Side-chain preferences at a nanobody interface with an archaeal DUF5655 protein

The target is a DUF5655 domain-containing protein from Archaea, and the sequence used here may represent a single domain of it. The site of interest is mostly helical, with some contribution from loops, and it mixes hydrophobic side chains with charges of both signs.

The target sequence is: MKNPGHLFLWARLAEIVRDGSAGLPVTVDEPGDLRIETGAGRPFASVRIQLHHVGVYLLPLYYYPYILPSSLESKKSGAATLRFTNEEDAMIGELGTLIERCLSTIGNY

The binder is a nanobody (VHH), and its starting sequence is: QLQLVESGGGLVQAGGSMRLSCAASRNFKISEGGWHRQAPGKQRELVAKILLDYTYYADSVKGRFTISRDNTKNTVYLQMNSLKVEDTAVYYCAASTLYGNNYYWGQGTQVTVSS

In silico complex, binder last:
């Protein structure tokens, strides 16, 4: 685990992603590393502690960038990752909406 | 709105034990739960917090206090053992919901440890 000081931030983000993607296979679930695939075995989501942030990777966001709520645009890093640094970030709650939108896309790729 | 109801405070002799409870409104699930305390003349400090199976304790309470939760009752507990006079404070429950961006606070419960 690259930064154990982010464990509670990770756990909060992972709880949202896990709850929002219930029914999809969880392939990794350890402190600081959650990875979820589609039923077809393609990547869907991961929540991982990095050196300076917690990253939320969402493959559907790569294919359908317009599903990103405007409230989360400042968190985006690259095509498919959101970065969070603060457990009390007001925008963490918006992640649930994004996960729901991501789920609606998995039949398309 | 998330509402938190604290119970369990009171007067206890040093070396004794006490359990605090914090129940959340039936329609909300606690994501992160915690306890803070404020002694007379001091700033409020984090005592313990819990999210999923992950816990944190302030150094001053490690080994003596245990935070736990019961998701079926939507309740967070603080078991306080080997109490010391310096544990005397108003104890505040704090919690967040799964998609919420704010912590909610209880009104506080007094814990008084007498020598």
């Amino acid at each position: 685990m690259k930064n154990p000081g982010h464990l509670f931030l990770w756990a909060r983000l992972a709880e949202i992603v896990r709850d929002g993607s219930a029914g999809l296979p969880v392939t990794v679930d350890e402190p600081g590393d959650l990875r979820i695939e589609t039923g077809a075995g393609r990547p869907f989501a991961s929540v991982r502690i990095q050196l300076h942030h917690v990253g939320v990777y969402l493959l559907p966001l790569y294919y359908y960038p317009y599903i990103l709520p405007s409230s989360l645009e400042s968190k985006k890093s690259g095509a498919a990752t959101l970065r969070f640094t603060n457990e009390e970030d007001a925008m963490i709650g918006e992640l649930g909406t994004l996960i729901e939108r991501c789920l609606s896309t998995i039949g398309n790729y | 709105q998330l509402q938190l109801v604290e119970s369990g405070g009171g007067l206890v002799q040093a070396g004794g034990s006490m359990r605090l409870s914090c129940a959340a409104s039936r329609n909300f699930k606690i994501s992160e739960g915690g306890w803070h305390r404020q002694a007379p003349g001091k700033q409020r400090e984090l005592v313990a917090k819990i999210l999923l199976d992950y816990t944190y304790y302030a150094d001053s309470v490690k080994g003596r206090f245990t935070i736990s939760r019961d998701n079926t009752k939507n309740t967070v507990y603080l078991q306080m053992n080997s109490l010391k006079v310096e544990d005397t404070a108003v104890y505040y429950c704090a919690a967040s919901t799964l998609y919420g961006n704010n912590y909610y606070w209880g009104q506080g419960t007094q814990v008084t440890v007498s020598s």

Residues are numbered sequentially along each chain, without an antibody numbering scheme. All structures and binding outcomes described here are computational estimates, and none has been measured.

In the starting model, the binder's second complementarity-determining region (CDR2) covers target Phe8 and Ala11 and reaches target Glu87. CDR3 lies against target Arg12, Glu15, Ile16 and Asp19, while CDR1 approaches target Glu15 and Glu87. Each step makes one substitution in the reference, meaning the best design so far, and is judged against it. The starting design is the first reference.

The first step changes binder Lys49 to Ile, and predicted affinity falls sharply. This CDR2 lysine rests against target Phe8 and forms a salt bridge with target Glu87. Isoleucine is shorter and uncharged, so loss of the ion pair is a plausible cause, although the variant cannot be placed reliably on the target.

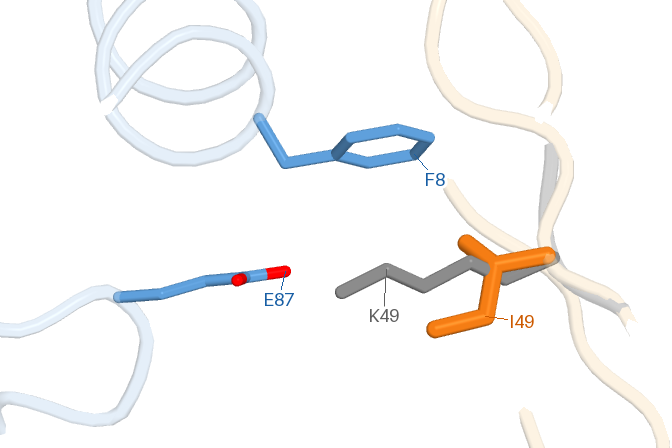
Lys49 to Ile, overlaid on the reference pose beside target Phe8 and Glu87, with the old side chain in gray, the new one in orange and target residues in blue. The close-ups each come from a single predicted structure, whose polar contacts are dashed; some don't hold up in repeat predictions, and the text doesn't count them.

Changing binder Leu98 to Tyr, in CDR3, lowers predicted affinity. The leucine lies against Glu15, Ile16 and Asp19 on a target helix, whereas the tyrosine variant has no dependable modelled arrangement. A long, rigid ring may fit this patch less well than a compact aliphatic group.

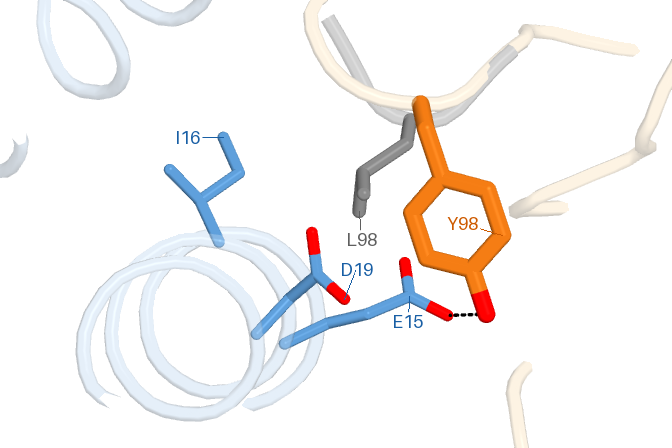
Leu98 to Tyr, with target Glu15, Ile16 and Asp19.

With binder Tyr54 to Leu, in CDR2, the prediction is essentially unchanged. Tyrosine spreads across target Leu7, Phe8, Trp10, Ala11 and Pro31, while leucine reaches only Leu7 and Phe8. Covering that smaller hydrophobic patch appears to be enough, but without a gain the reference keeps its tyrosine.

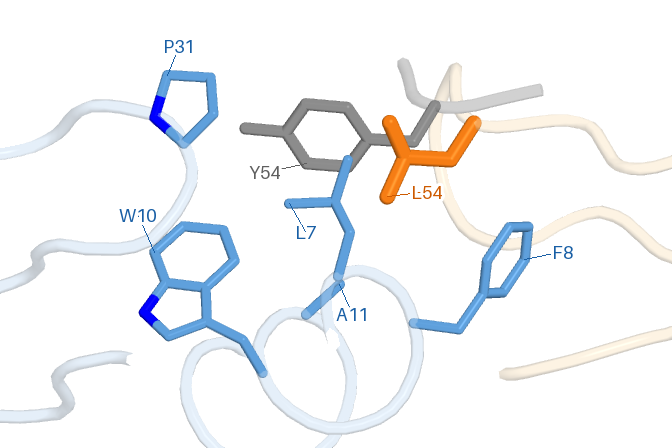
Tyr54 to Leu, with target Leu7, Phe8, Trp10, Ala11 and Pro31.

The substitution of binder Lys49 to Phe comes out far behind in the prediction. An aromatic ring could in principle take over the packing against target Phe8, but it cannot form a salt bridge with target Glu87. The variant's placement is uncertain, so the missing charge remains an inferred explanation.

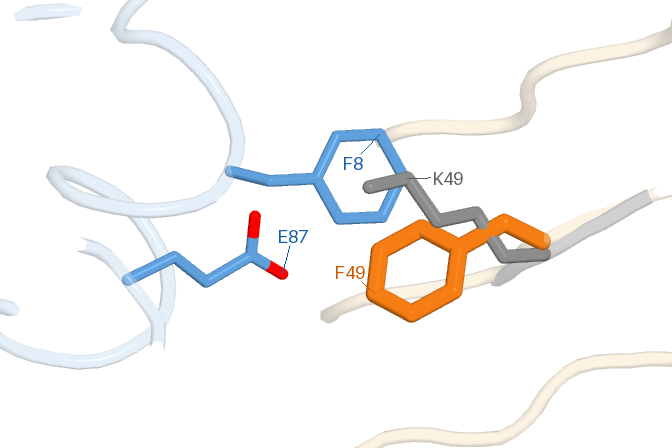
Lys49 to Phe, overlaid on the reference pose beside target Phe8 and Glu87.

Predicted affinity rises when the step is binder Leu52 to Arg, in CDR2. Leucine lies against target Glu15, whereas arginine forms a salt bridge with target Asp29, despite approaching the positive charge of target Arg18. Either the new ion pair or the longer, more flexible chain could be responsible. Arg52 is carried forward in the new reference.

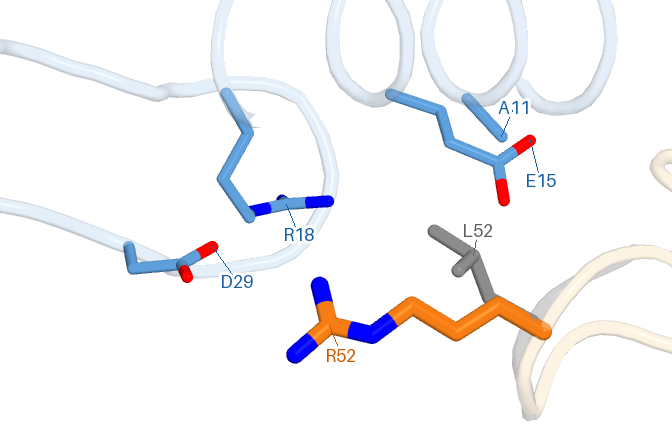
Leu52 to Arg, with target Ala11, Glu15, Arg18 and Asp29.

Changing binder Tyr54 to Phe leaves predicted affinity about level. The ring still covers target Leu7, Phe8, Trp10, Ala11 and Pro31, which suggests that the hydroxyl adds little on this largely nonpolar surface. Tyr54 stays in the reference.

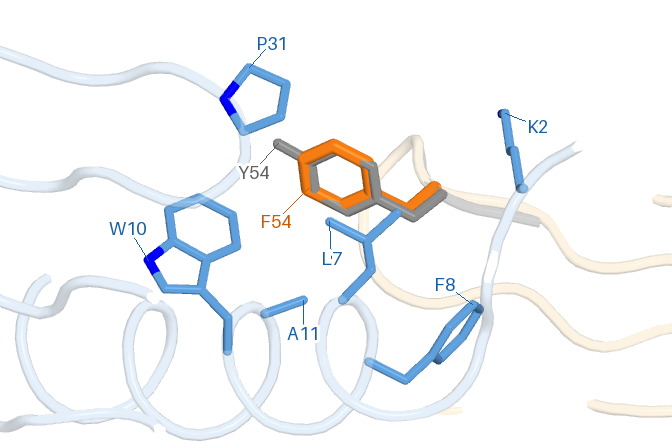
Tyr54 to Phe, with target Lys2, Leu7, Phe8, Trp10, Ala11 and Pro31.

In CDR3, binder Tyr99 to Trp comes out behind in the prediction. Tyrosine sits against target Ile16 and Gly96 and hydrogen-bonds to target Asp19. Tryptophan keeps the bond and the Gly96 contact but exchanges Ile16 for target Glu100, while binder Tyr103 gains a contact with target Glu88. The new packing against acidic residues may be poor compensation for leaving hydrophobic Ile16.

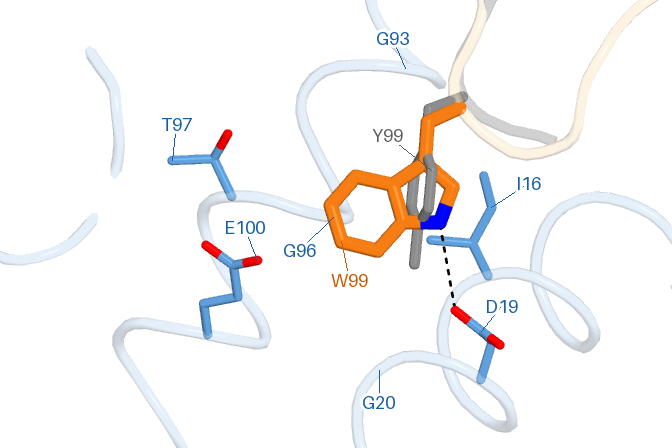
Tyr99 to Trp, with target residues including Ile16, Asp19, Gly96 and Glu100.

The next step, binder Arg52 to Met, makes little difference to predicted affinity. Methionine touches target Ala11 and gives up both the salt bridge to target Asp29 and the proximity to like-charged target Arg18. These effects may offset one another, and the salt bridge seems dispensable when a long, flexible chain remains. The reference retains Arg52.

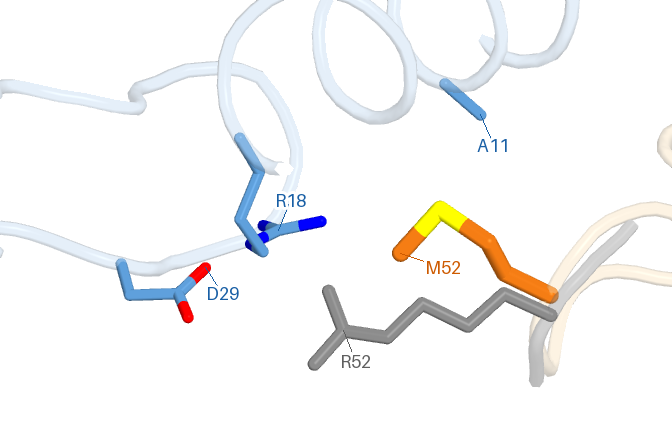
Arg52 to Met, with target Ala11, Arg18 and Asp29.

Binder Leu98 to Tyr, now made with Arg52 present, produces a large fall in predicted affinity. Once again, no trustworthy arrangement emerges to compare with leucine's packing against target Glu15, Ile16 and Asp19. A loss in both backgrounds suggests that the difficulty lies with tyrosine at this position.

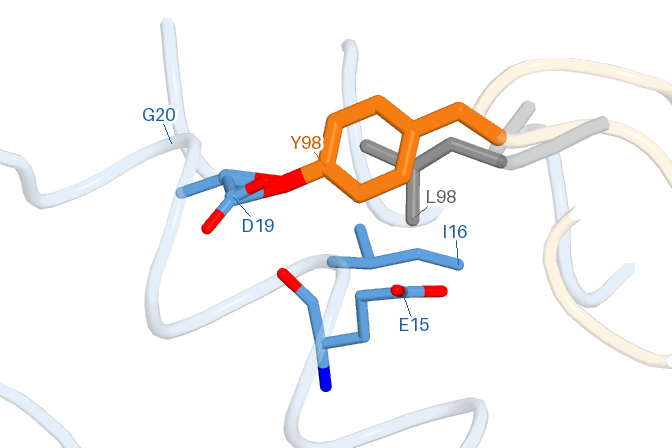
Leu98 to Tyr, with target Glu15, Ile16, Asp19 and Gly20.

Changing binder Tyr103 to Trp, in CDR3, puts the variant ahead in the prediction. Neither side chain makes a persistent contact with the target, although binder Glu32 in CDR1 now lies against target Phe8. An indirect effect on the binder's loops is possible, but the contacts do not establish a cause. Trp103 joins Arg52 in the reference.

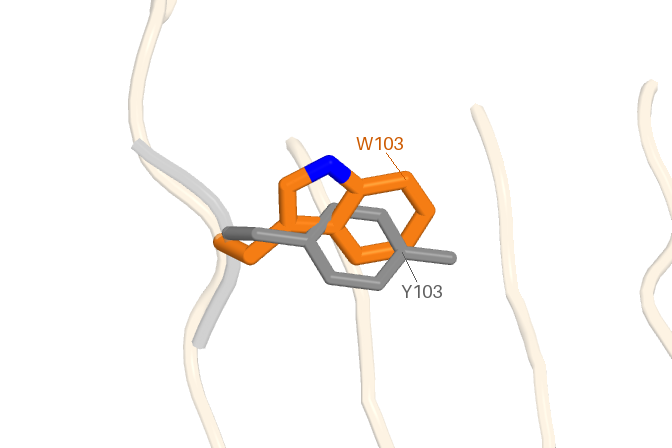
Tyr103 to Trp, with no target residue near enough to be drawn.

Predicted affinity holds steady with binder Asn101 to Ser, also in CDR3. In the reference, asparagine touches target Ala90 and hydrogen-bonds to the backbone of target Ala90 and Gly93. Serine keeps only the packing, so those bonds seem to bring little net benefit, perhaps because water can satisfy the same groups. Asn101 is retained.

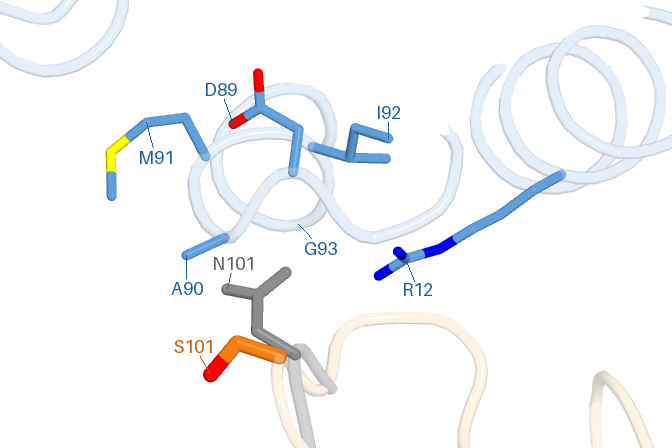
Asn101 to Ser, with target Arg12 and the stretch from Asp89 to Gly93.

With binder Arg52 to Tyr, predicted affinity drops steeply. Arginine pairs with target Asp29 near target Arg18, but tyrosine finds no lasting partner. Since uncharged methionine is tolerated, the loss probably has more to do with the shape and rigidity of the ring than with the missing charge.

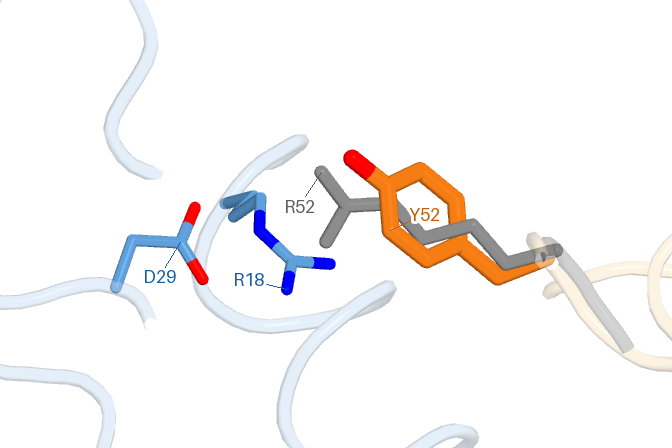
Arg52 to Tyr, with target Arg18 and Asp29.

The substitution of binder Gly100 to Phe, in CDR3, comes out far ahead in the prediction. Glycine offers only a backbone hydrogen bond to target Arg12, whereas phenylalanine lies across target Arg12, Glu15 and Ile16. The ring plausibly fills an open space, covering the isoleucine and the aliphatic portions of its charged neighbours.

The surrounding contacts also shift. Binder Glu32 is no longer close to like-charged target Glu87 and forms a salt bridge with target Arg12, while binder Leu51 extends its packing to target Glu15. Against this, binder Lys49 comes near the positive target Arg12, and hydrogen bonds are lost from binder Ser31 to target Glu15 and from binder Tyr99 to target Asp19. The gain may reflect this rearrangement as well as the ring itself. Phe100 is carried forward.

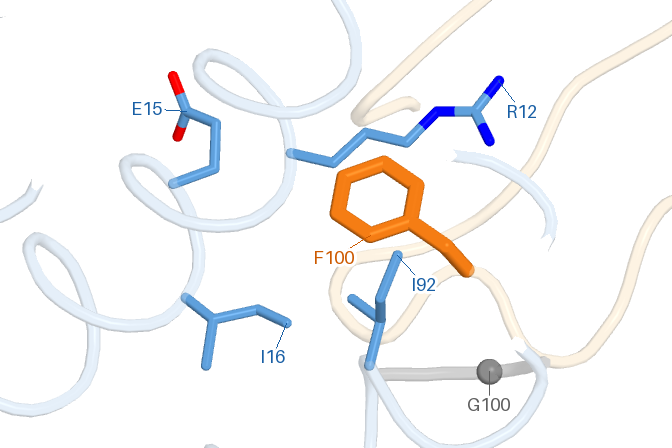
Gly100 to Phe, with target Arg12, Glu15, Ile16 and Ile92.

Binder Leu98 to Ile comes out level with the new reference in the prediction. Both isomers contact target Glu15, Ile16 and Asp19, so the branch point seems to matter little when size and aliphatic character are preserved. Leu98 remains in place.

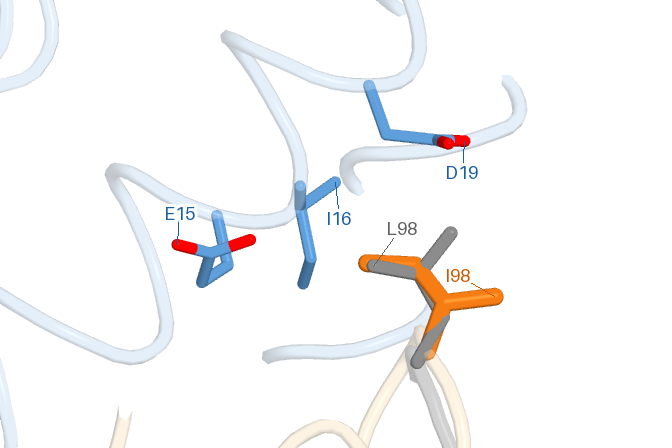
Leu98 to Ile, with target Glu15, Ile16 and Asp19.

Changing binder Leu98 to Phe lowers predicted affinity greatly. The ring still meets target Glu15 and Asp19 but loses target Ile16, the hydrophobic member of the patch. Taken with the tyrosine results, this points to aromatic bulk or shape as the likely problem, with or without a hydroxyl.

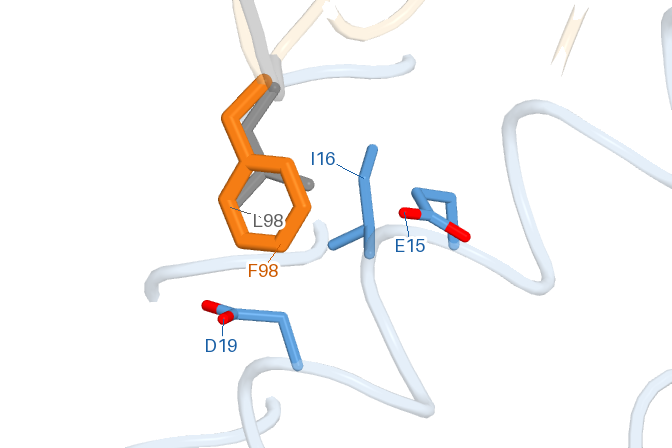
Leu98 to Phe, with target Glu15, Ile16 and Asp19.

The step from binder Lys49 to Gly leaves the variant far behind in the prediction. Removing the side chain eliminates a possible repulsion from target Arg12, but also the packing against target Phe8 and the salt bridge to target Glu87. The model settles on no reliable complex. Like isoleucine and phenylalanine, glycine lacks a positive charge on a long chain, which may be what this position requires.

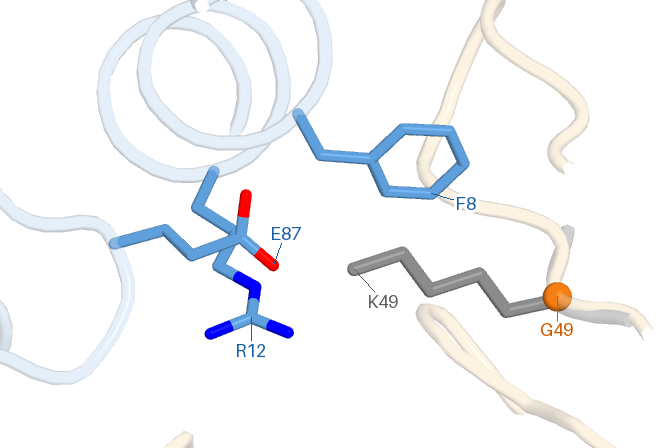
Lys49 to Gly, overlaid on the reference pose beside target Phe8, Arg12 and Glu87.

Predicted affinity falls a long way with binder Phe100 to Val. Where the ring covers target Arg12, Glu15 and Ile16, valine only grazes Arg12. That arginine now hydrogen-bonds to the backbone of binder Thr97 and Leu98, and it is no longer paired with binder Glu32 or close to binder Lys49. Glu32 is again near target Glu87, and binder Leu51 loses target Glu15. Valine is apparently too small to sustain the arrangement seen with phenylalanine.

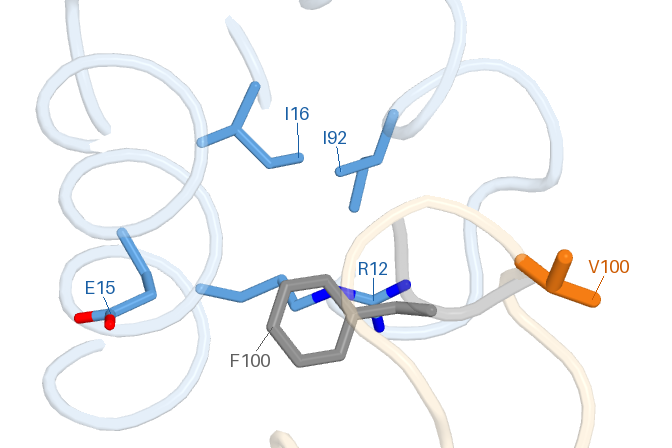
Phe100 to Val, with target Arg12, Glu15, Ile16 and Ile92.

In CDR2, binder Leu51 to Phe causes a large drop in predicted affinity. Both side chains contact target Phe8, Ala11, Arg12 and Glu15, so the immediate partners do not explain the result. Elsewhere, binder Arg52 loses its packing against target Glu15 and Arg18, and binder Glu32 comes close to target Glu87. Target Arg12 is no longer near binder Lys49 and hydrogen-bonds to binder Ser96 and the backbone of Thr97. The larger ring may be accommodated at its neighbours' expense.

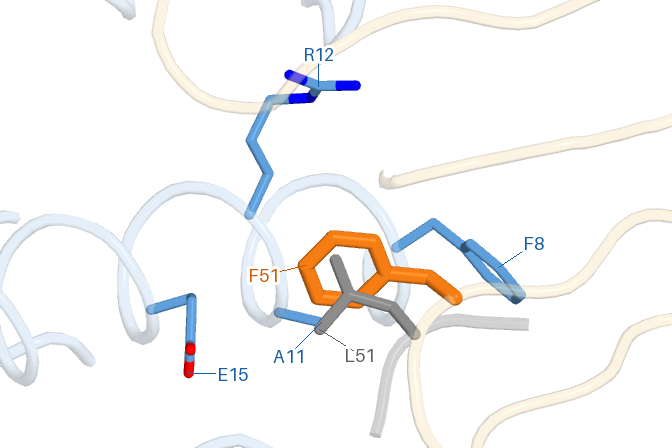
Leu51 to Phe, with target Phe8, Ala11, Arg12 and Glu15.

With binder Leu98 to Ala, the variant comes out behind in the prediction. Leucine's packing against target Glu15, Ile16 and Asp19 shrinks to a marginal contact with Asp19. A methyl group probably leaves too much of this patch uncovered, although the penalty is smaller than that for phenylalanine in the same reference.

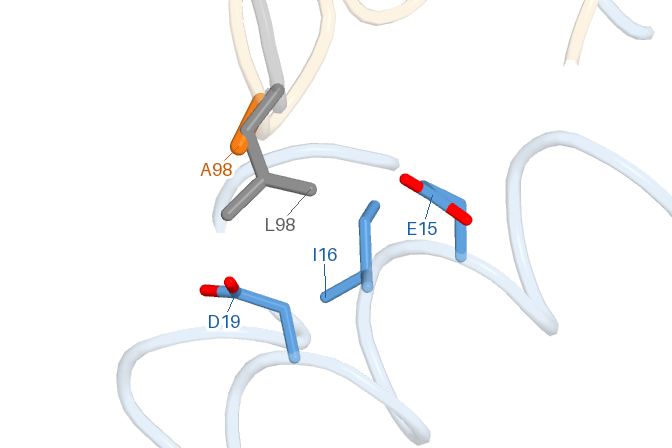
Leu98 to Ala, with target Glu15, Ile16 and Asp19.

The best design of the series combines Leu52 to Arg, Gly100 to Phe and Tyr103 to Trp. Its predicted affinity is far above that of the starting design, and its interface is modelled with confidence.

Its sequence is: QLQLVESGGGLVQAGGSMRLSCAASRNFKISEGGWHRQAPGKQRELVAKILRDYTYYADSVKGRFTISRDNTKNTVYLQMNSLKVEDTAVYYCAASTLYFNNWYWGQGTQVTVSS

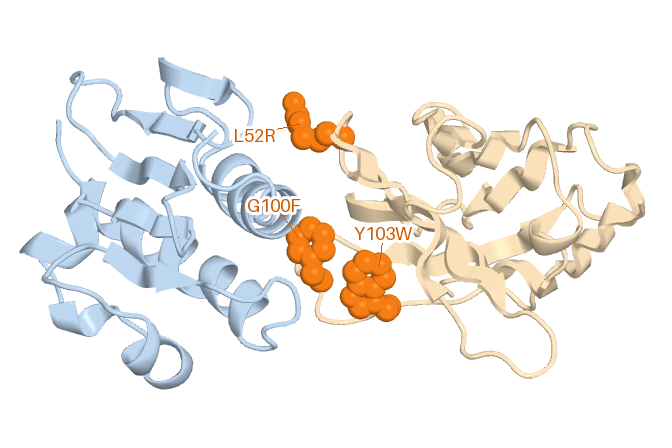
The whole final complex, with the target in pale blue, the binder in pale orange and the side chains that differ from the start as orange spheres.

Taken together, the predictions favor a binder that covers the target's helical surface from Leu7 to Asp19 with hydrophobic side chains of well-matched size. In CDR3, they favor phenylalanine at position 100, across target Arg12, Glu15 and Ile16, and leucine or isoleucine at position 98. Tyrosine is preferred to tryptophan at position 99. The preferred residues at these positions all touch target Ile16, which suggests that it is an important anchor. Tryptophan at binder position 103 also helps, for reasons the contacts leave open.

In CDR2, the predictions favor Lys49, lying against target Phe8 and paired with target Glu87, together with leucine at position 51. Position 52 does best with a long, flexible chain such as arginine or methionine. In the final model Arg52 pairs with target Glu15 in place of Asp29, another sign that no particular salt bridge is required there. Binder Glu32 and Tyr56 also contact target Phe8, but their contributions are untested. There is latitude at binder position 54, which accepts tyrosine, phenylalanine or leucine, and at position 101, which accepts asparagine or serine.

The predictions argue against replacing binder Lys49 with a nonpolar residue, placing aromatic rings at positions 51, 52 or 98, and leaving small residues at positions 98 or 100. They reward aromatic bulk at position 100, where the target appears to have room for it, and favor medium-sized aliphatic side chains at positions 51 and 98.